# Swapping side chains on a minibinder for a Bradyrhizobium phasin

The target was a phasin domain-containing protein from Bradyrhizobium, possibly a single domain of it: MTMQMSRRGKEYLETAQSLLRAARTMTDIVVATRLEMLANDYQRRAEKASSVDAARSSARSAGTRYESYP

The starting design was a 93-residue minibinder: DEEEEEEDDDRDDKIEILEELIKALASIFTELLVRKKGISKKEAKKAVKPYAKPTTKKAVKVIKDNPGVSLSEVVEPIVKPFYHYFKNYLKKS

Structure prediction before any mutation:
Amino acid sequence: MTMQMSRRGKEYLETAQSLLRAARTMTDIVVATRLEMLANDYQRRAEKASSVDAARSSARSAGTRYESYP
Amino acid sequence: DEEEEEEDDDRDDKIEILEELIKALASIFTELLVRKKGISKKEAKKAVKPYAKPTTKKAVKVIKDNPGVSLSEVVEPIVKPFYHYFKNYLKKS
């Protein structure tokens, strides 16, 4: 099932990806690890925002979204 | 009351996330200075704040002036210079 990202969820995910890319350029492992931890926090926020949005969308569109079974 | 308001909300979200991010980065580097230089937390904050505050203002201005700018384009250029600045700070003393 394709989950549609909320706008705020997309912003959190972009931030997380930017932090991960920056962490990969760091030569100091402590700094890289701290950036990865921060990125993980933003990723969790993105998933939470998108999960809530998906639940709301599913509730409103429950009668229109269905799969064909053979 | 339509698409224009939606774009304003998007910009506000970017600014909120950016401000939180820079506060988190400032906290990370303040802690690193305390641990690696052995200076007080107060002194570490004095070293970080003059870099962090203008960085926040500049990044917020970019978002306000460029409504379509991705957060990635704003965030990524902040982190590496922040790290480079503190790496040099650690070397000097």

The site was mostly helical. One end was charged, with target R7, R8, E11 and E14. The middle offered target Y12, T15, S18, L19, A22, L38 and Y42, flanked by R21 and R45, and the far end held V31, R34, L35 and a loop from M26 to D28. The binder faced this surface with helices 1 and 3.

All structures and binding effects here were computed, and only experiments could confirm them. Each variant was built on the current lead, the best design up to that point, and compared with it.

## 1. I28L, K41R and L71M

With I28L, K41R and L71M, predicted affinity increased. On helix 3, binder L71 had rested against target E11; the flexible methionine lay along both E11 and E14 and kept the backbone hydrogen bond to E14. Binder position 28 still leaned on target R34, and position 41 stayed off the interface. The broader contact at 71 may have helped, though it was not tested alone. All three swaps were carried forward.

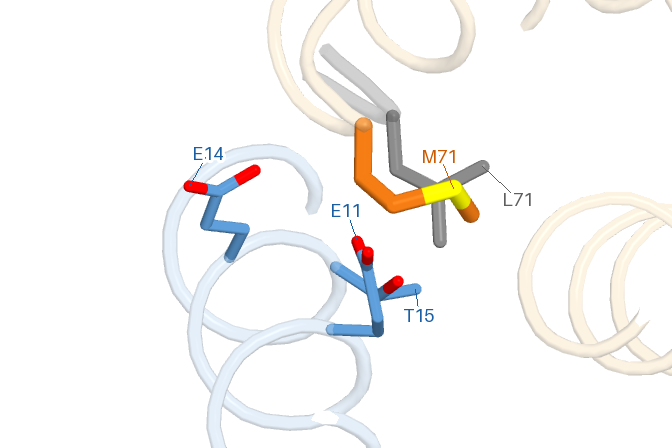
L71M beside target E11, E14 and T15, with the old side chain gray, the new one orange and target residues blue. Here and below, any dashes link polar atoms that lie close in one sampled model; the discussion ignores those that don't recur across predictions.

## 2. L28E and M71H

The variant with L28E and M71H was predicted to bind worse. Binder E28 added a salt bridge to target R34. The histidine hydrogen-bonded to target T15, but gave up methionine's contact with E11 and the backbone bond to E14. The new polar contacts apparently did not cover those losses, and the current lead stayed.

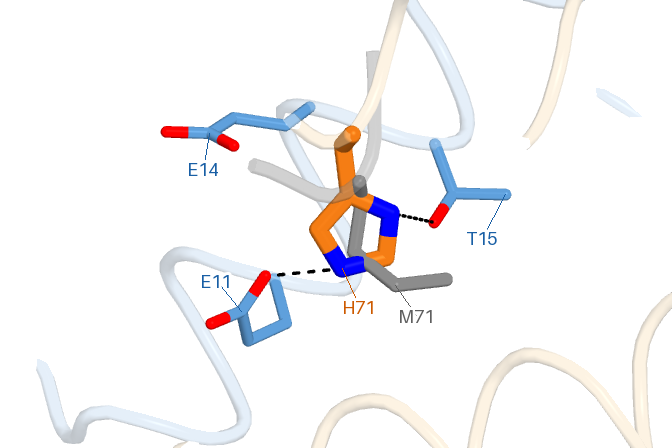
M71H with target E11, E14 and T15.

## 3. S72A and V75M

S72A and V75M together lowered predicted affinity and were dropped. Alanine removed the hydroxyl through which binder S72 had bonded to target S18. Binder M75 spread beyond S18 to target T15 and L19, while binder V79 lost touch with target L35. The missing bond could have been responsible, as could a long side chain wedging the helices apart.

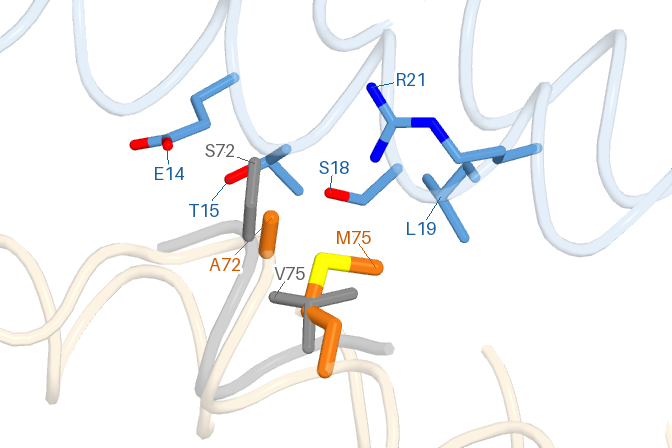
V75M and S72A with target E14, T15, S18, L19 and R21.

## 4. E76I and V79A

Combining E76I with V79A gave what was expected to be a weaker binder. Binder I76 still lay against target S18 and R21 but could not form glutamate's salt bridge to R21. Binder V79 had nestled against target A22 and L35, whereas alanine only grazed A22 and M26. Losing charge pairing and hydrophobic contact at once may have been too costly here. Neither swap was kept.

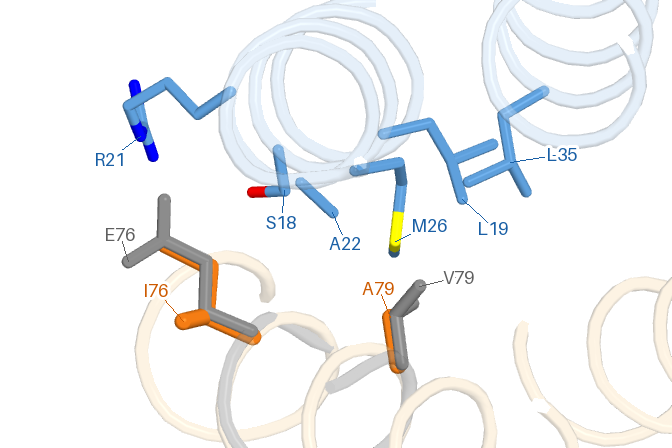
E76I and V79A with target S18, L19, R21, A22, M26 and L35.

## 5. D13N, I17K and E76Q

With D13N, I17K and E76Q, predicted affinity decreased sharply. Binder N13 and Q76 traded salt bridges with target R8 and R21 for hydrogen bonds to E11 and R21. Binder K17 paired with target E11 but lost isoleucine's contact with T15. Binder E6 and E16 also lost their salt bridges, suggesting that a charge at the hydrophobic position 17 may have unsettled helix 1. The variant was set aside.

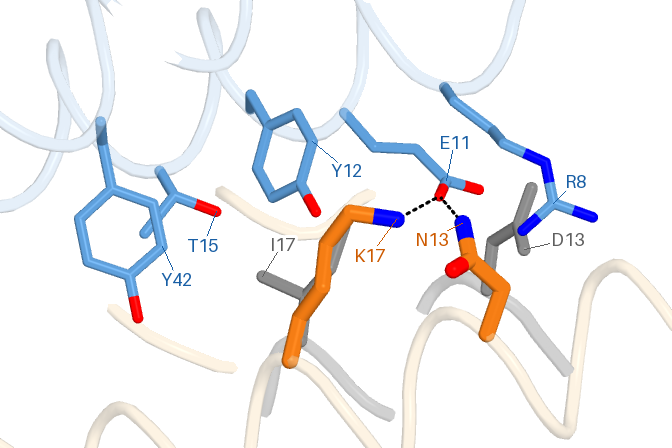
I17K and D13N with target R8, E11, Y12, T15 and Y42.

## 6. E6Q and A24S

E6Q and A24S were predicted to be tolerated, with about no change. Binder Q6 stayed against target R7 without the salt bridge, and serine at 24 touched target L38 as alanine had. That outlying charge pair therefore seemed dispensable. The current lead was retained.

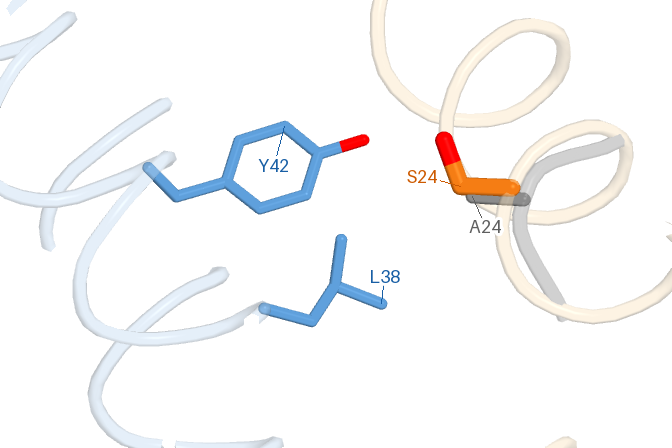
A24S with target L38 and Y42.

## 7. D10N, D13W, I17N and M71K

The set D10N, D13W, I17N and M71K was predicted to bind more weakly. Binder N10 removed a negative charge near target E11, and W13 covered target R8, E11 and Y12 at the price of the R8 salt bridge. However, binder N17 touched only target Y12, and K71 moved from target E14 to T15. Polar side chains at 17 and 71 plausibly cancelled any benefit. Nothing was carried forward.

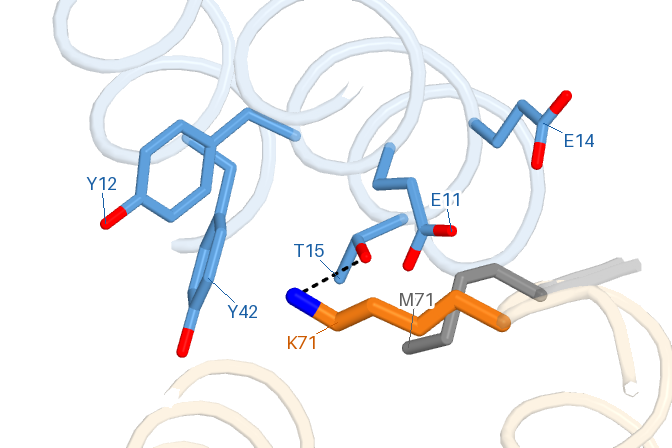
M71K with target E11, Y12, E14, T15 and Y42.

## 8. D10N, E31I, V79A and F86Y

D10N, E31I, V79A and F86Y were together predicted to be advantageous. Binder N10 replaced the repulsion from target E11 with a hydrogen bond. Binder Y86 settled against target V31, which phenylalanine had only brushed, and position 31 of the binder had no lasting contact either way.

Alanine at 79 again gave up target L35, but this time binder V75 reached target T15 and L19, perhaps because helix 3 could sit closer. No swap could be credited alone, and all four entered the current lead.

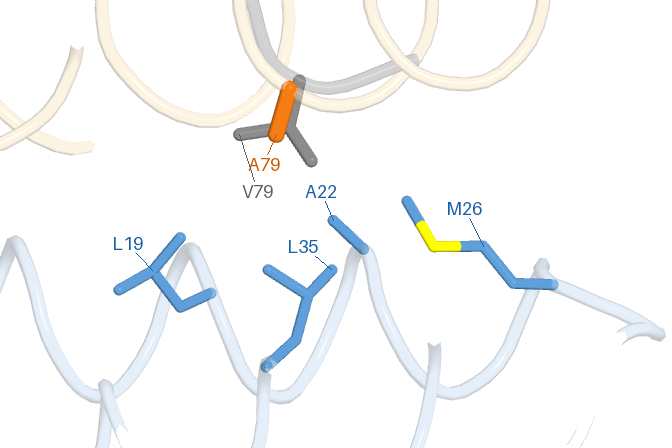
V79A with target L19, A22, M26 and L35.

## 9. A24D and E76I

The variant carrying A24D and E76I was predicted to bind more tightly. Binder D24 kept alanine's contact with target L38 and added a hydrogen bond to Y42 and a salt bridge to R45. Nearby, binder E20 engaged target Y12. Binder I76 surrendered the salt bridge to target R21 and lay against S18 and R21 instead.

Since E76I had also appeared in variant 4, where predicted affinity fell, the network around D24 was the more tempting explanation, although the background had changed. Both swaps were kept.

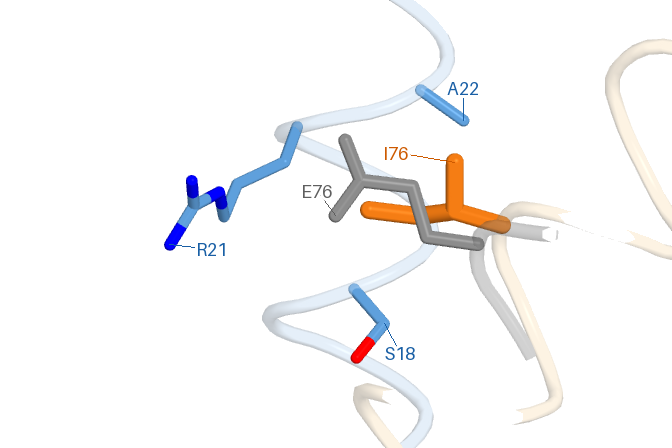
E76I with target S18, R21 and A22.

## 10. D13I and L18I

Predicted affinity rose with D13I and L18I. Binder D13 had formed a salt bridge with target R8; isoleucine instead lay across R7, R8 and E11. Charged side chains have hydrocarbon stems, and covering these may have been worth more than an exposed ion pair. Binder I17 also regained a contact with target T15 that had lapsed in variant 9. Position 18 of the binder had no lasting target contact, though an indirect effect remained possible. This became the current lead.

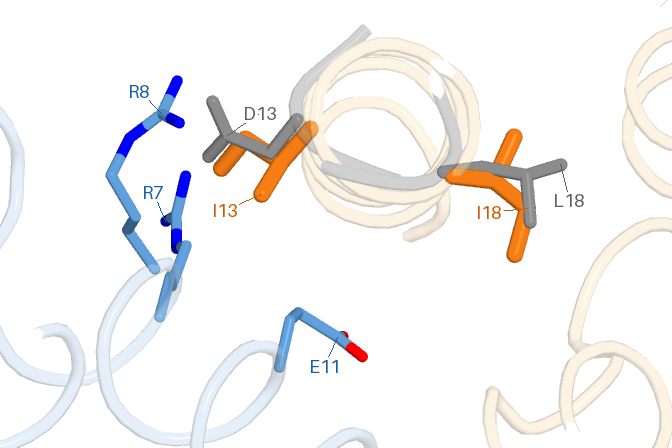
D13I and L18I with target R7, R8 and E11.

## 11. E16R, K36R, A79G and K80R

E16R, K36R, A79G and K80R were predicted to be highly damaging as a group. Reversing the charge at binder 16 broke its salt bridge to target R8. Binder G79 and R80 lost their predecessors' light contacts, and binder V75 came away from target T15 and L19, possibly because glycine loosened helix 3. Binder R36 gained a salt bridge to target D28 and touched V30, apparently too little to compensate. All four were discarded.

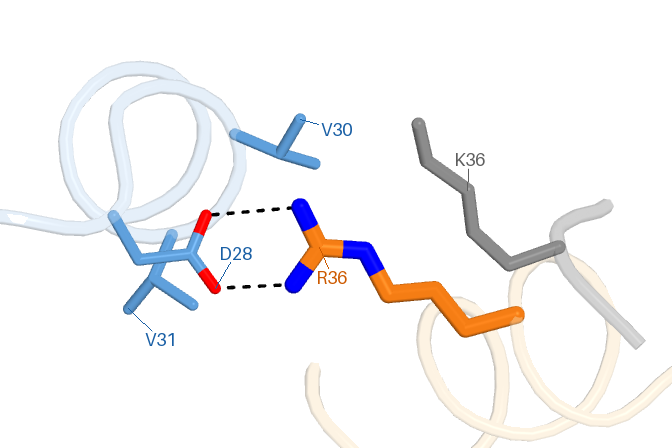
K36R with target D28, V30 and V31.

## 12. E16D, V62I, K80N and P81S

With E16D, V62I, K80N and P81S, predicted affinity was essentially unchanged. Binder D16 preserved the salt bridge to target R8, suggesting that charge mattered more there than length. Binder N80 skimmed target A22, T25 and M26, while positions 62 and 81 stayed clear of the target. The current lead remained.

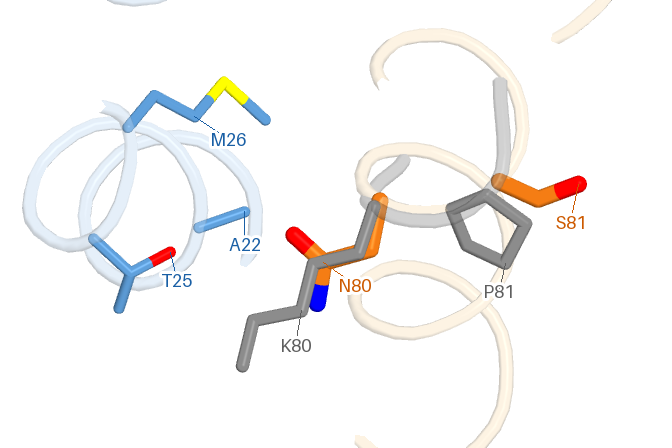
K80N and P81S with target A22, T25 and M26.

## 13. D24L and V75H

D24L with V75H was expected to be a much weaker binder. Binder L24 still touched target L38 but could not bond to Y42 or R45. Binder H75 gained a hydrogen bond to target S18 but lost L19, and neighboring I76 lifted off target S18 and R21. Both the missing carboxylate and the bulky polar ring probably contributed. Neither swap survived.

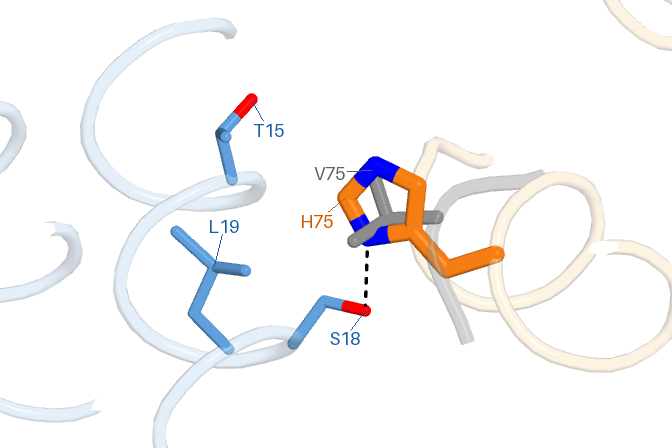
V75H with target T15, S18 and L19.

## 14. K49R and K80N

K49R and K80N were predicted to be tolerated, neither helping nor hurting appreciably. Binder position 49, on helix 2, had no lasting target contact, and N80 again made only glancing ones around target T25. Such peripheral positions seemed to matter little, and the current lead was unchanged.

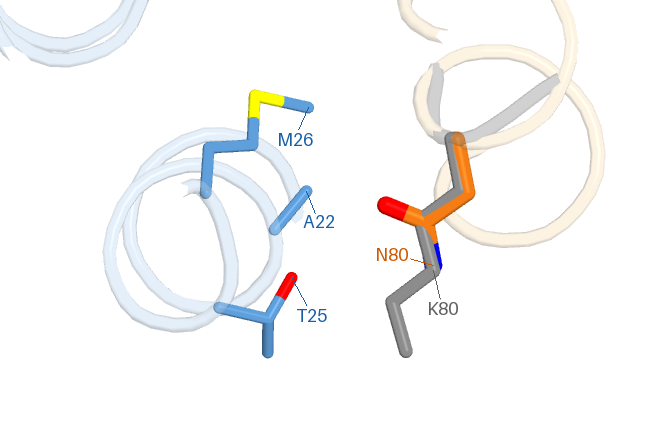
K80N with target A22, T25 and M26.

## 15. E6Y, N10Q, I17L and F29I

Predicted affinity decreased with E6Y, N10Q, I17L and F29I. Binder Y6 lost the salt bridge to target R7, and Q10 lost asparagine's faint contacts. Binder L17 kept target E11 and Y12 but missed T15, while I29 no longer reached target V31. As variant 6 had tolerated losing the same salt bridge, poorer hydrophobic fit at 17 and 29 was the likelier cause. The swaps were dropped.

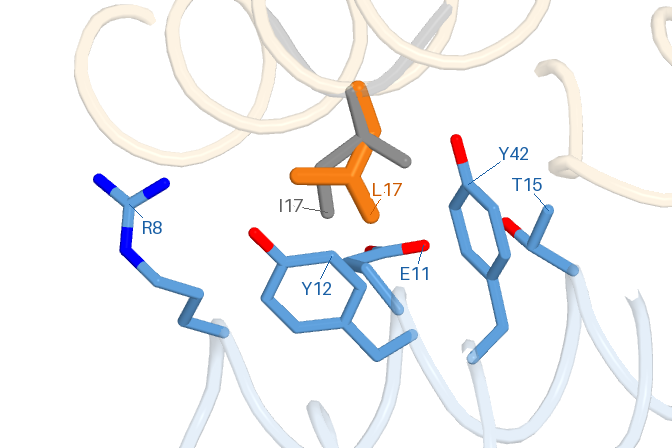
I17L with target R8, E11, Y12, T15 and Y42.

## 16. N10Y, I17M, F29W and A79M

The combination of N10Y, I17M, F29W and A79M was predicted to bind far worse. Binder Y10 leaned on target R7 and W29 kept target V31, but M17 missed target T15. Binder M79 reached target A22, M26 and L35, yet binder V75 lost T15 and L19, and binder K87 lost its salt bridge to target D28. The added bulk may have propped helix 3 away. The current lead stood.

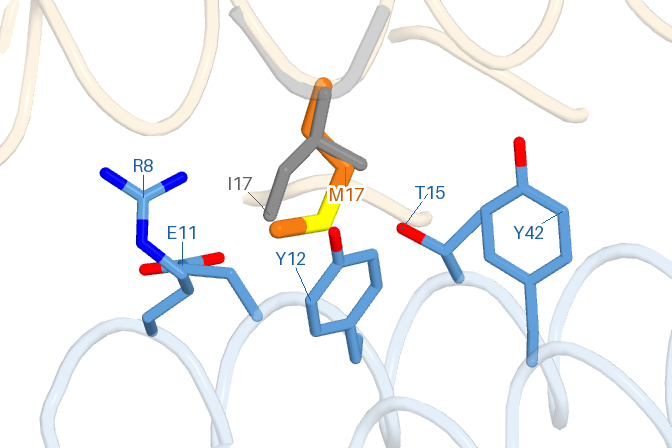
I17M with target R8, E11, Y12, T15 and Y42.

## 17. K14R, E20W and L21Y

The variant with K14R, E20W and L21Y was predicted to bind more weakly. Binder R14 touched target E11 as lysine had. Binder W20 forfeited glutamate's hydrogen bond to target Y12 and salt bridge to R45, and binder Y21 kept target L19 but no longer nested against Y42. Large rings seemed a poor match for this patch, and none of the swaps was kept.

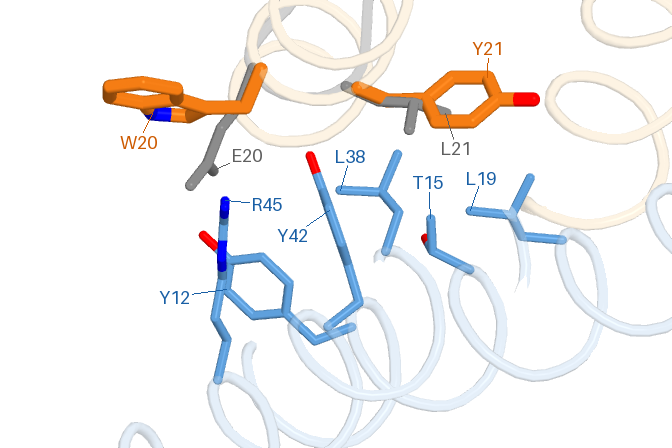
L21Y and E20W with target Y12, T15, L19, L38, Y42 and R45.

## 18. D9W and M71Y

D9W and M71Y caused a large drop in predicted affinity. Binder W9 lost aspartate's salt bridge to target R7 and found no replacement. Binder Y71 shifted from target E11 toward T15, while binder I17 and V75 both lost T15, suggesting that the ring crowded them out. The pair was rejected.

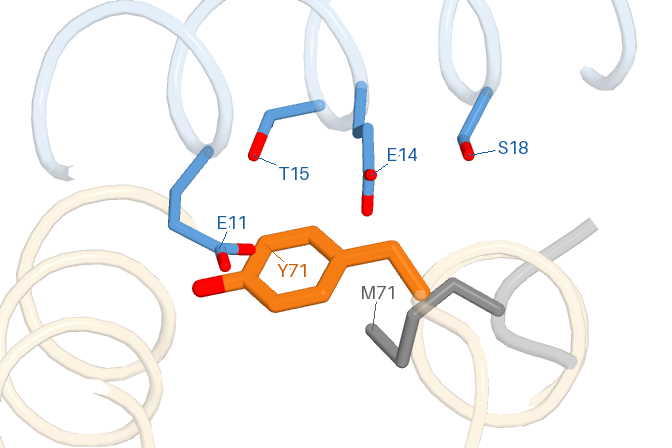
M71Y with target E11, E14, T15 and S18.

## What the predictions favored

The best design was variant 10, with a confidently modelled interface and far higher predicted affinity than the start: DEEEEEEDDNRDIKIEIIEELIKDLASLFTILLVRKKGISRKEAKKAVKPYAKPTTKKAVKVIKDNPGVSMSEVVIPIAKPFYHYYKNYLKKS

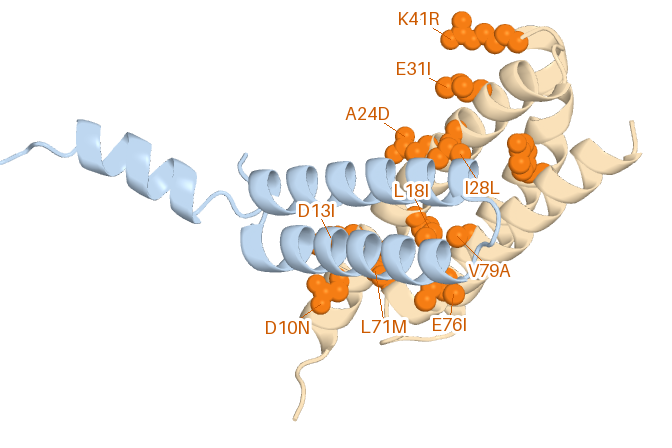
The final complex, with the target pale blue, the binder pale orange and side chains that differ from the start as orange spheres.

Because swaps always came in groups, the preferences at single positions remained inferences. At the charged end, the predictions favored hydrophobic cover from binder I13, I17 and M71 over target R7, R8, E11, Y12 and E14, with neutral N10 near target E11 and an acid at binder 16 for target R8.

In the middle, they favored acids at binder 20 and 24, bonding to target Y12, Y42 and R45, beside binder L21 on target L19 and Y42. On helix 3, compact V75 and small A79 suited the surface from target T15 to A22, with binder I76 against S18 and R21. At the far end, binder F29, L32, Y83 and Y86 gathered around target V31, and binder K87 paired with target D28.

The predictions argued against replacing isoleucine at binder 17, reversing the charge at 16, and placing rings at 20, 21, 71 or 75, or glycine or a long side chain at 79. They tended to favor a new salt bridge or hydrogen bond only when the close fit around it was preserved.